Substitutions in a minibinder for a DUF4399 domain-containing protein

The target is a DUF4399 domain-containing protein from Leptolyngbyaceae.

Target sequence: MLMVPAGQPVPEITVDIFPDPVNGWNLQVQTANWTFAPEAVNTASNLTEGHGHLYINGEQVTRIYGEWYHLPSLPPGEHVVTVGLNANGHEMLMYEGEPIEASVTVIVPDTAANM

Starting minibinder: GEPSQPYPRPSLDLEKLKESPYPYRLPIVVVGNDGKVRRYIIRAKSRKVADKVSEKIREKYKSGDPKFLNYFKSPESFEELFKDVRDDIIIEER

Every structure and outcome here comes from computer prediction, and none from a laboratory measurement.

What happens with p.Arg47Lys, when the binder's Arg47, in its second helix, lies against target Glu98 and forms a salt bridge with it? Predicted binding is essentially unchanged, and the starting design remains the incumbent. Lysine keeps the contact and the positive charge but loses the bridge, which suggests that this particular pairing is dispensable.

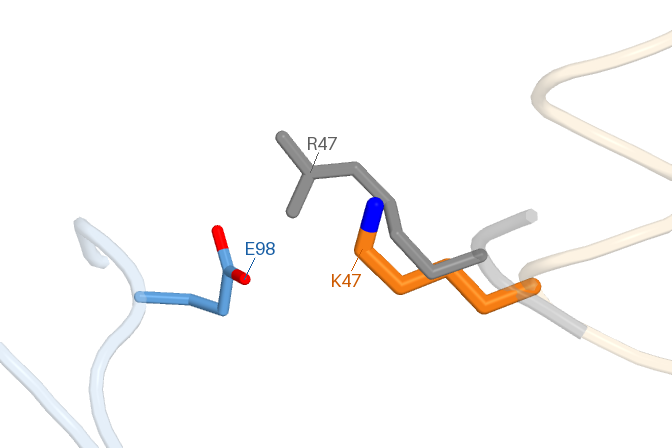
Binder p.Arg47Lys beside target Glu98, with the old side chain gray, the new one orange and target residues blue. These views use one predicted model apiece and draw its polar contacts as dashes; a bond that most other predictions lack is treated as absent in the text.

The binder's Val29, in its first strand, touches target Ile17 and Trp25, while its backbone hydrogen-bonds to target Thr105 and Ile107. How does p.Val29Phe fare? It reduces predicted binding and is dropped. The ring keeps those contacts and reaches target Pro19, but binder Arg39 leaves target Phe18. A larger side chain may touch more of the target and still fit less comfortably.

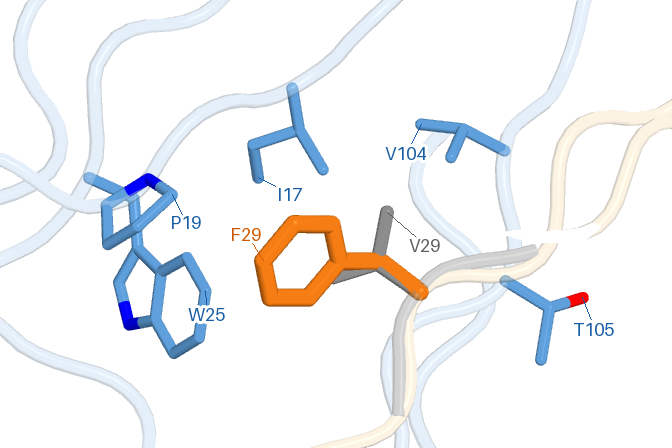
Binder p.Val29Phe with target Ile17, Pro19, Trp25, Val104 and Thr105.

And what of p.Val29Tyr, replacing the same valine against target Ile17 and Trp25? Predicted binding is greatly reduced, so valine stays. Tyrosine adds target Pro19 and Val106 and preserves the backbone bonds. It probably shares phenylalanine's problem of bulk, with the added cost of putting a hydroxyl among largely nonpolar neighbors.

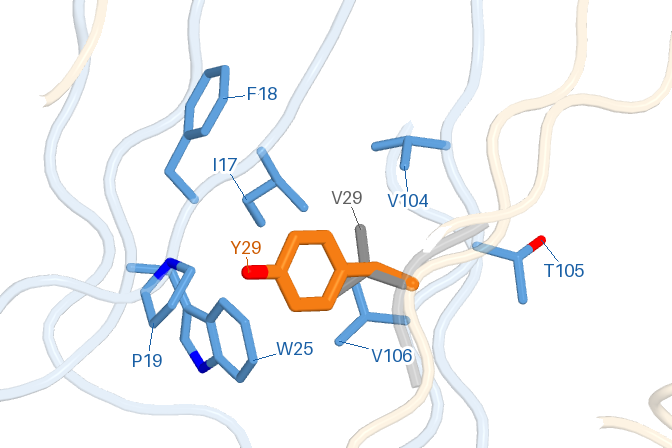
Binder p.Val29Tyr with target Ile17, Phe18, Pro19, Trp25, Val104, Thr105 and Val106.

Does the answer differ for p.Gln5Trp/p.Val29Tyr, which also replaces a binder loop glutamine with no steady hold on the target? Again there is a large reduction in predicted binding, and the pair is discarded. Trp5 finds no lasting partner, Tyr29 sits as before, and binder Val37 and Arg39 lose target Pro19 and Phe18. The tyrosine is enough to account for the result.

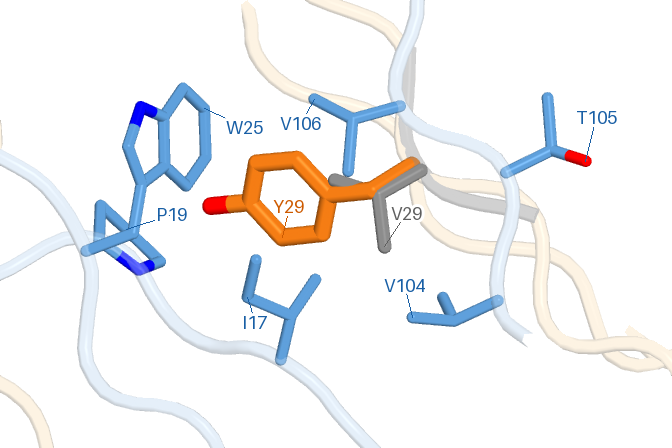
Binder p.Val29Tyr, modelled together with p.Gln5Trp, near target Ile17, Pro19, Trp25, Val104, Thr105 and Val106.

What does p.Tyr7Phe do to a binder loop residue that has no consistent target contact in this design? It leaves predicted binding about the same and is not adopted. Phenylalanine makes no steady contact either, so the hydroxyl appears to contribute little.

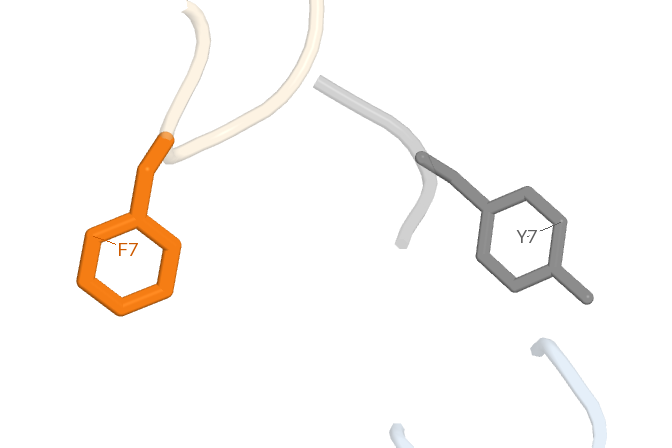
Binder p.Tyr7Phe, with the old binder overlaid on the new pose and no target residue near enough to draw.

Back in the binder's first strand, Val30 rests on target Ile107. What follows from p.Val30Ala? Predicted binding is improved, and this becomes the incumbent. Alanine still touches Ile107. Elsewhere, binder Arg39 hydrogen-bonds to the backbone of target Ile17, binder Arg47 forms a salt bridge with target Glu101, and binder Arg58 hydrogen-bonds to target Asn57, although binder Val29 loses target Trp25. The smaller side chain may let the two proteins settle together more favorably.

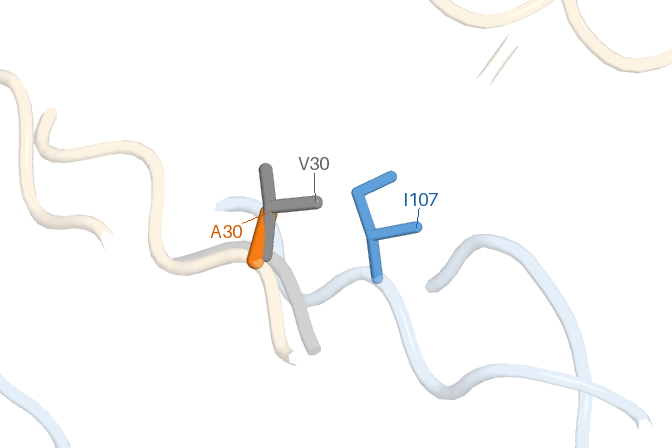
Binder p.Val30Ala against target Ile107.

Now consider p.Glu19Arg/p.Ile28Val. Binder Glu19, in the first helix, has no steady target partner, while Ile28, in the first strand, leans on target Thr105. Which way does this round go? The pair improves predicted binding, and both substitutions join Ala30 in the incumbent. Val28 retains Thr105, and Arg19 makes no lasting contact, so the contacts do not explain the gain. Less bulk on the strand could help, as could more positive charge near an acidic target, but neither substitution is tested alone.

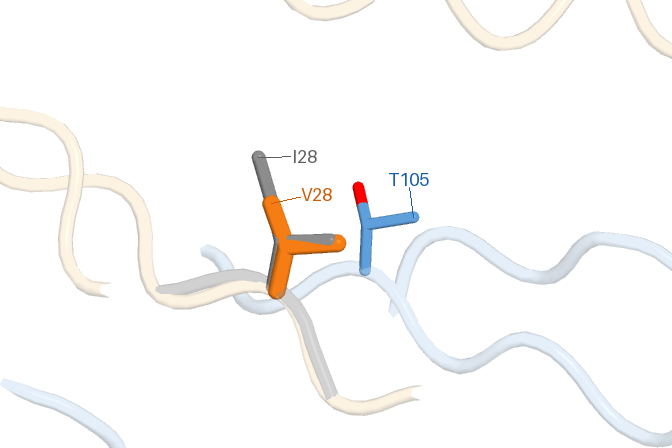
Binder p.Ile28Val against target Thr105.

How does the incumbent take p.Val29Ile/p.Leu69Ile? Its Val29 side chain now touches target Ile17, and Leu69, in its third helix, meets target Pro109. Predicted binding is sharply reduced, and neither is kept. Ile29 regains target Trp25 with the backbone bonds intact, while Ile69 loses Pro109 and only grazes target Ile107. Extra bulk at 29 may be responsible, or a side chain at 69 that branches close to the helix backbone; this round cannot separate them.

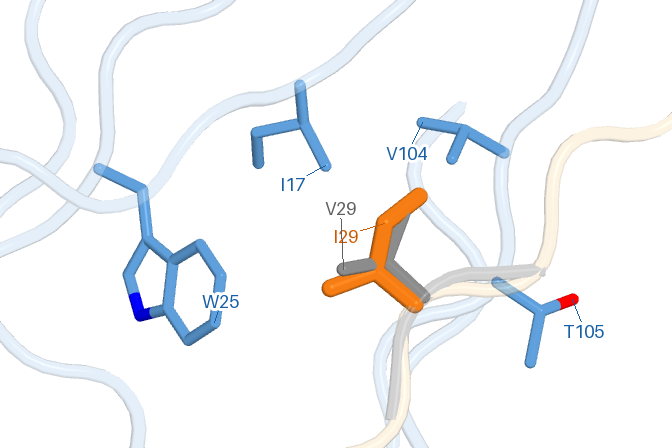
Binder p.Val29Ile with target Ile17, Trp25, Val104 and Thr105.

What about two binder loop prolines, in p.Pro10Ala/p.Pro21Leu? Pro10 lies against target Phe18 and Gln28, and Pro21 has no regular partner. There is no appreciable change in predicted binding, and the incumbent stands. Neither new residue holds the target, and binder Leu12 loses target Thr14, while binder Leu14 loses target Thr14 and Thr31. These contacts seem to be peripheral.

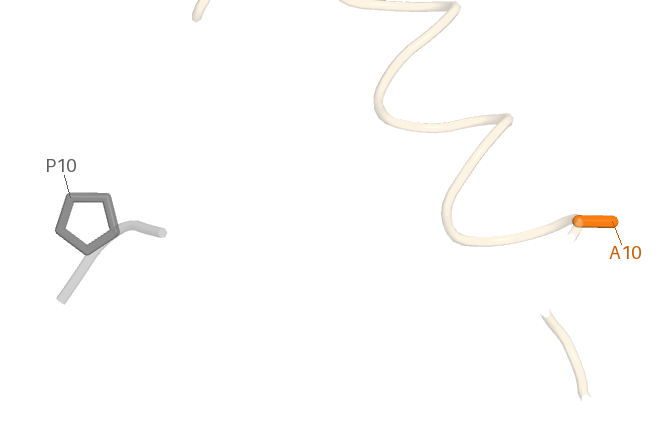
Binder p.Pro10Ala, with the old binder overlaid on the new pose and no target residue within drawing range.

In the incumbent, Tyr7 touches target Pro19, and Arg47 lies on target Glu98 while forming a salt bridge with target Glu101. What comes of p.Tyr7Arg/p.Arg47Glu? Predicted binding is reduced, so the pair is set aside. Arg7 loses Pro19, and Glu47 gives up the bridge and brings a negative charge close to Glu98. Binder Leu14 also loses contacts. Repulsion is a plausible cause, consistent with the earlier tolerance of lysine, though two things change at once.

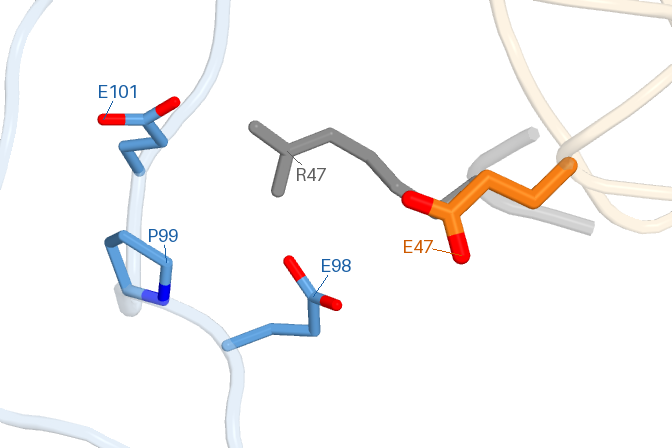
Binder p.Arg47Glu near target Glu98, Pro99 and Glu101.

Binder Pro27, in the first strand, sits on target Val104 and shares a backbone hydrogen bond with target Thr105. What is the effect of p.Pro27Glu? A large reduction in predicted binding follows, and proline stays. Glutamate keeps both interactions but approaches the like charge of target Asp16. The binder shifts, and its Leu14 leaves target Thr14, Thr31 and Ala32. Repulsion and the loss of proline's compact, rigid ring may both contribute.

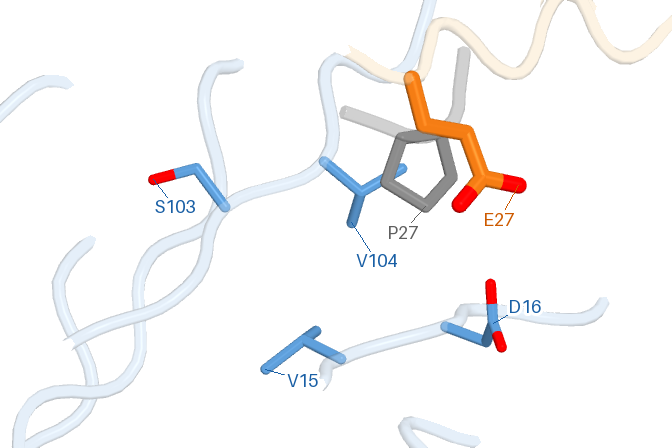
Binder p.Pro27Glu with target Val15, Asp16, Ser103 and Val104.

What if p.Arg39Leu replaces the arginine in the binder's second strand that lies against target Phe18? Predicted binding is heavily reduced, and the substitution is rejected. Leucine makes no steady target contact, and binder Leu26, Ala30 and Arg47 lose their packing against target Val104, Ile107 and Glu98, respectively. Arginine's long chain and charged tip can both suit an aromatic ring, and leucine is probably too short to stand in.

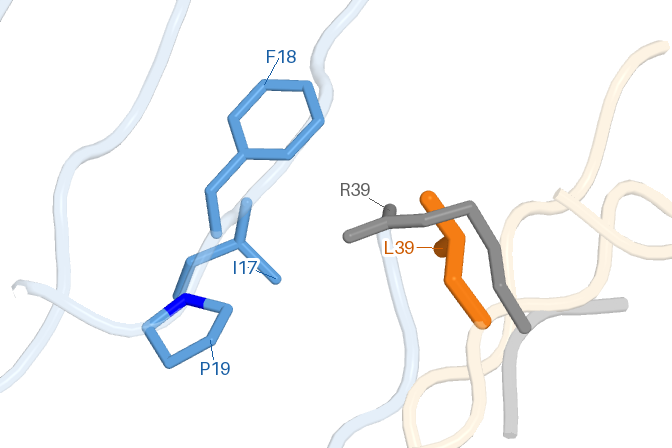
Binder p.Arg39Leu near target Ile17, Phe18 and Pro19.

Ile57, in the binder's second helix, only brushes target Glu78, Thr105 and Ile107. How does p.Ile57Ala turn out? It greatly reduces predicted binding and is not carried forward. Alanine retains just a faint contact with Glu78, while binder Leu14 and Lys18 lose contacts farther away. Such light touches hardly explain the size of the effect; isoleucine may instead support the binder's own packing behind the interface.

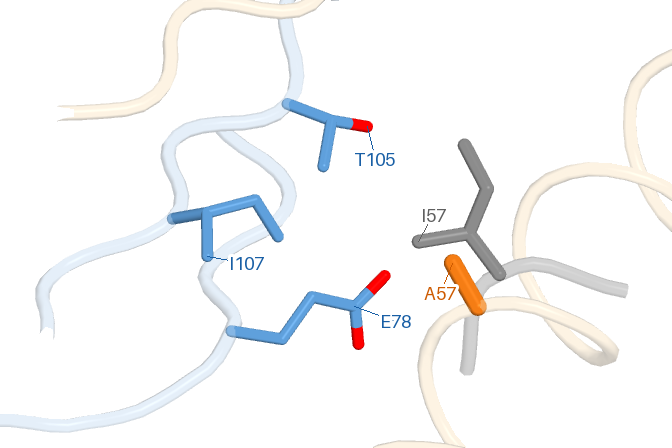
Binder p.Ile57Ala near target Glu78, Thr105 and Ile107.

What happens with p.Pro27His/p.Ile57Leu, replacing both the proline on target Val104 and that lightly touching isoleucine? Here too predicted binding is much reduced, and the incumbent is retained. His27 keeps proline's contacts and hydrogen-bonds to target Asp16, but the binder shifts and its Arg25 loses a salt bridge to that same aspartate. Leu57 only skims target Glu78. Histidine may compete with Arg25, or leucine may fit the binder's interior poorly; either could cause the loss.

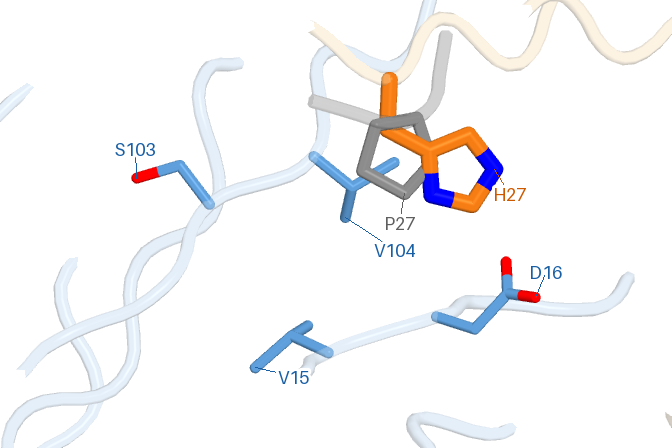
Binder p.Pro27His with target Val15, Asp16, Ser103 and Val104.

What does p.Asn33Gln do in a binder loop where asparagine just reaches target Pro109 and Thr111? Predicted binding holds about level, and asparagine stays. Glutamine grazes target Pro109 and Asp110, so the longer amide apparently trades one marginal contact for another.

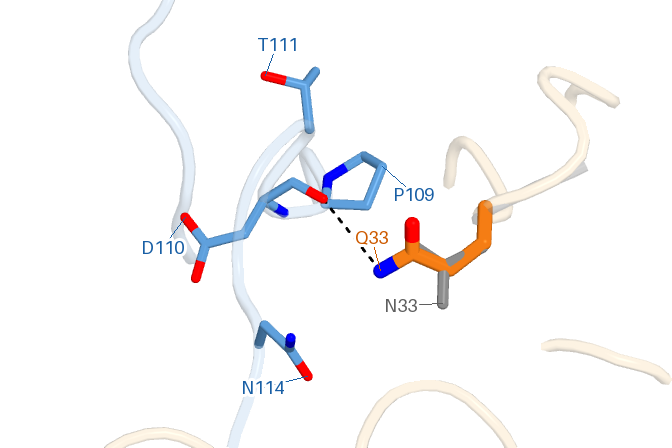
Binder p.Asn33Gln near target Pro109, Asp110, Thr111 and Asn114.

Take p.Leu14Phe/p.Ile41Val. Leu14, in the binder's first helix, covers target Thr14, Thr31 and Ala32, and Ile41, in its second strand, lightly touches target Asp16. What results? The pair leaves predicted binding effectively unchanged and is not taken up. Phe14 extends to target Glu12, Ile13 and Gln30, while Val41 loses its touch. This mostly polar patch may offer a ring little reward, unless the two substitutions offset each other.

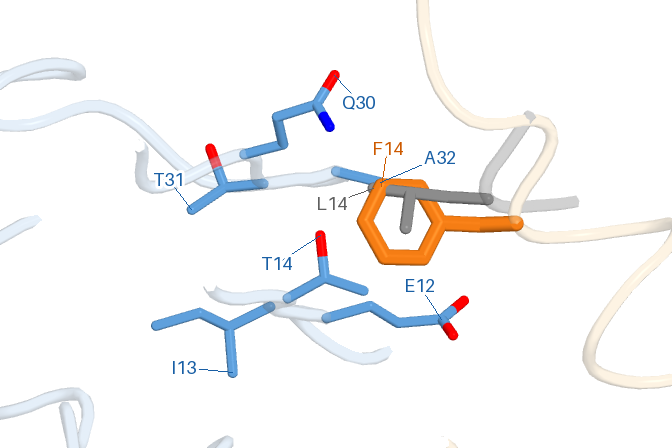
Binder p.Leu14Phe with target Glu12, Ile13, Thr14, Gln30, Thr31 and Ala32.

And p.Gln5Ser/p.Tyr7Arg, in the binder's opening loop, where Gln5 has no steady partner and Tyr7 touches target Pro19? Predicted binding is about unchanged, and the incumbent stays. Neither new residue holds the target. Since Arg7 is tolerated here, Glu47 becomes the likelier cause of the reduction seen with p.Tyr7Arg/p.Arg47Glu.

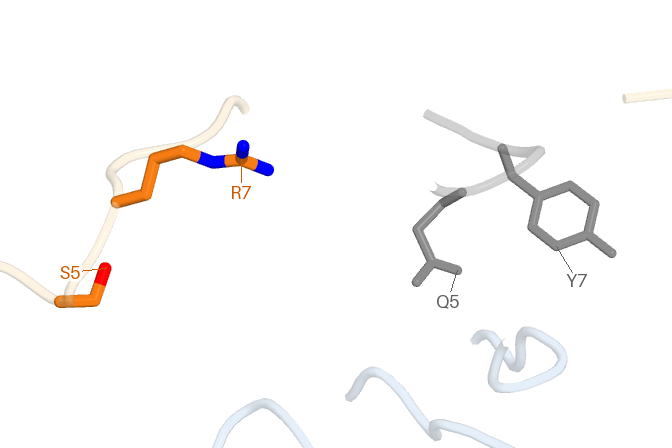
Binder p.Gln5Ser/p.Tyr7Arg, with the old binder overlaid on the new pose and no target residue close enough to show.

The best design overall carries p.Glu19Arg/p.Ile28Val/p.Val30Ala. Its predicted binding is greatly improved over the start, and its interface is modelled with confidence.

Final minibinder: GEPSQPYPRPSLDLEKLKRSPYPYRLPVVAVGNDGKVRRYIIRAKSRKVADKVSEKIREKYKSGDPKFLNYFKSPESFEELFKDVRDDIIIEER

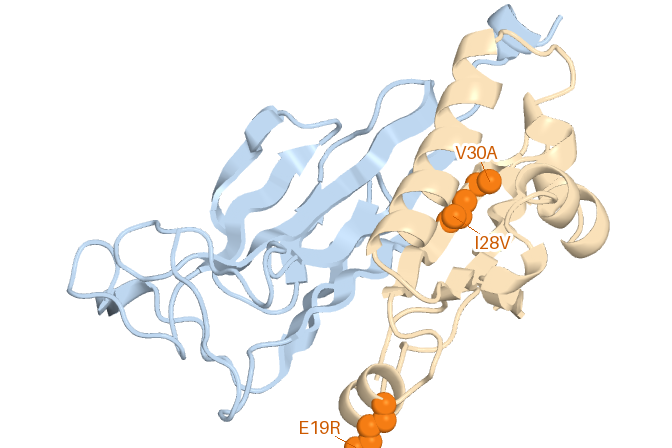
The whole final complex, with the target pale blue, the binder pale orange and side chains that differ from the start as orange spheres.

What, then, does this target want? The predictions favor a binder strand whose positions 27, 29 and 31 pair through their backbone with target Thr105 and Ile107. Along it they favor compact side chains: proline at 27, valine at 29, alanine at 30 and, in company with Arg19, valine at 28. Around that strand, they favor keeping the binder's Arg39 against target Phe18, Ile57 in the second helix, and a positive residue at 47 near target Glu98 and Glu101. Binder Arg25 at target Asp16 and Leu69 at target Pro109 also seem worth keeping, though neither is tested alone. The binder's opening loop and positions 14 and 33 appear more tolerant. The predictions argue against aromatic rings at binder position 29, acidic residues facing target Asp16 or Glu98, and enlarging a side chain merely to collect more contacts.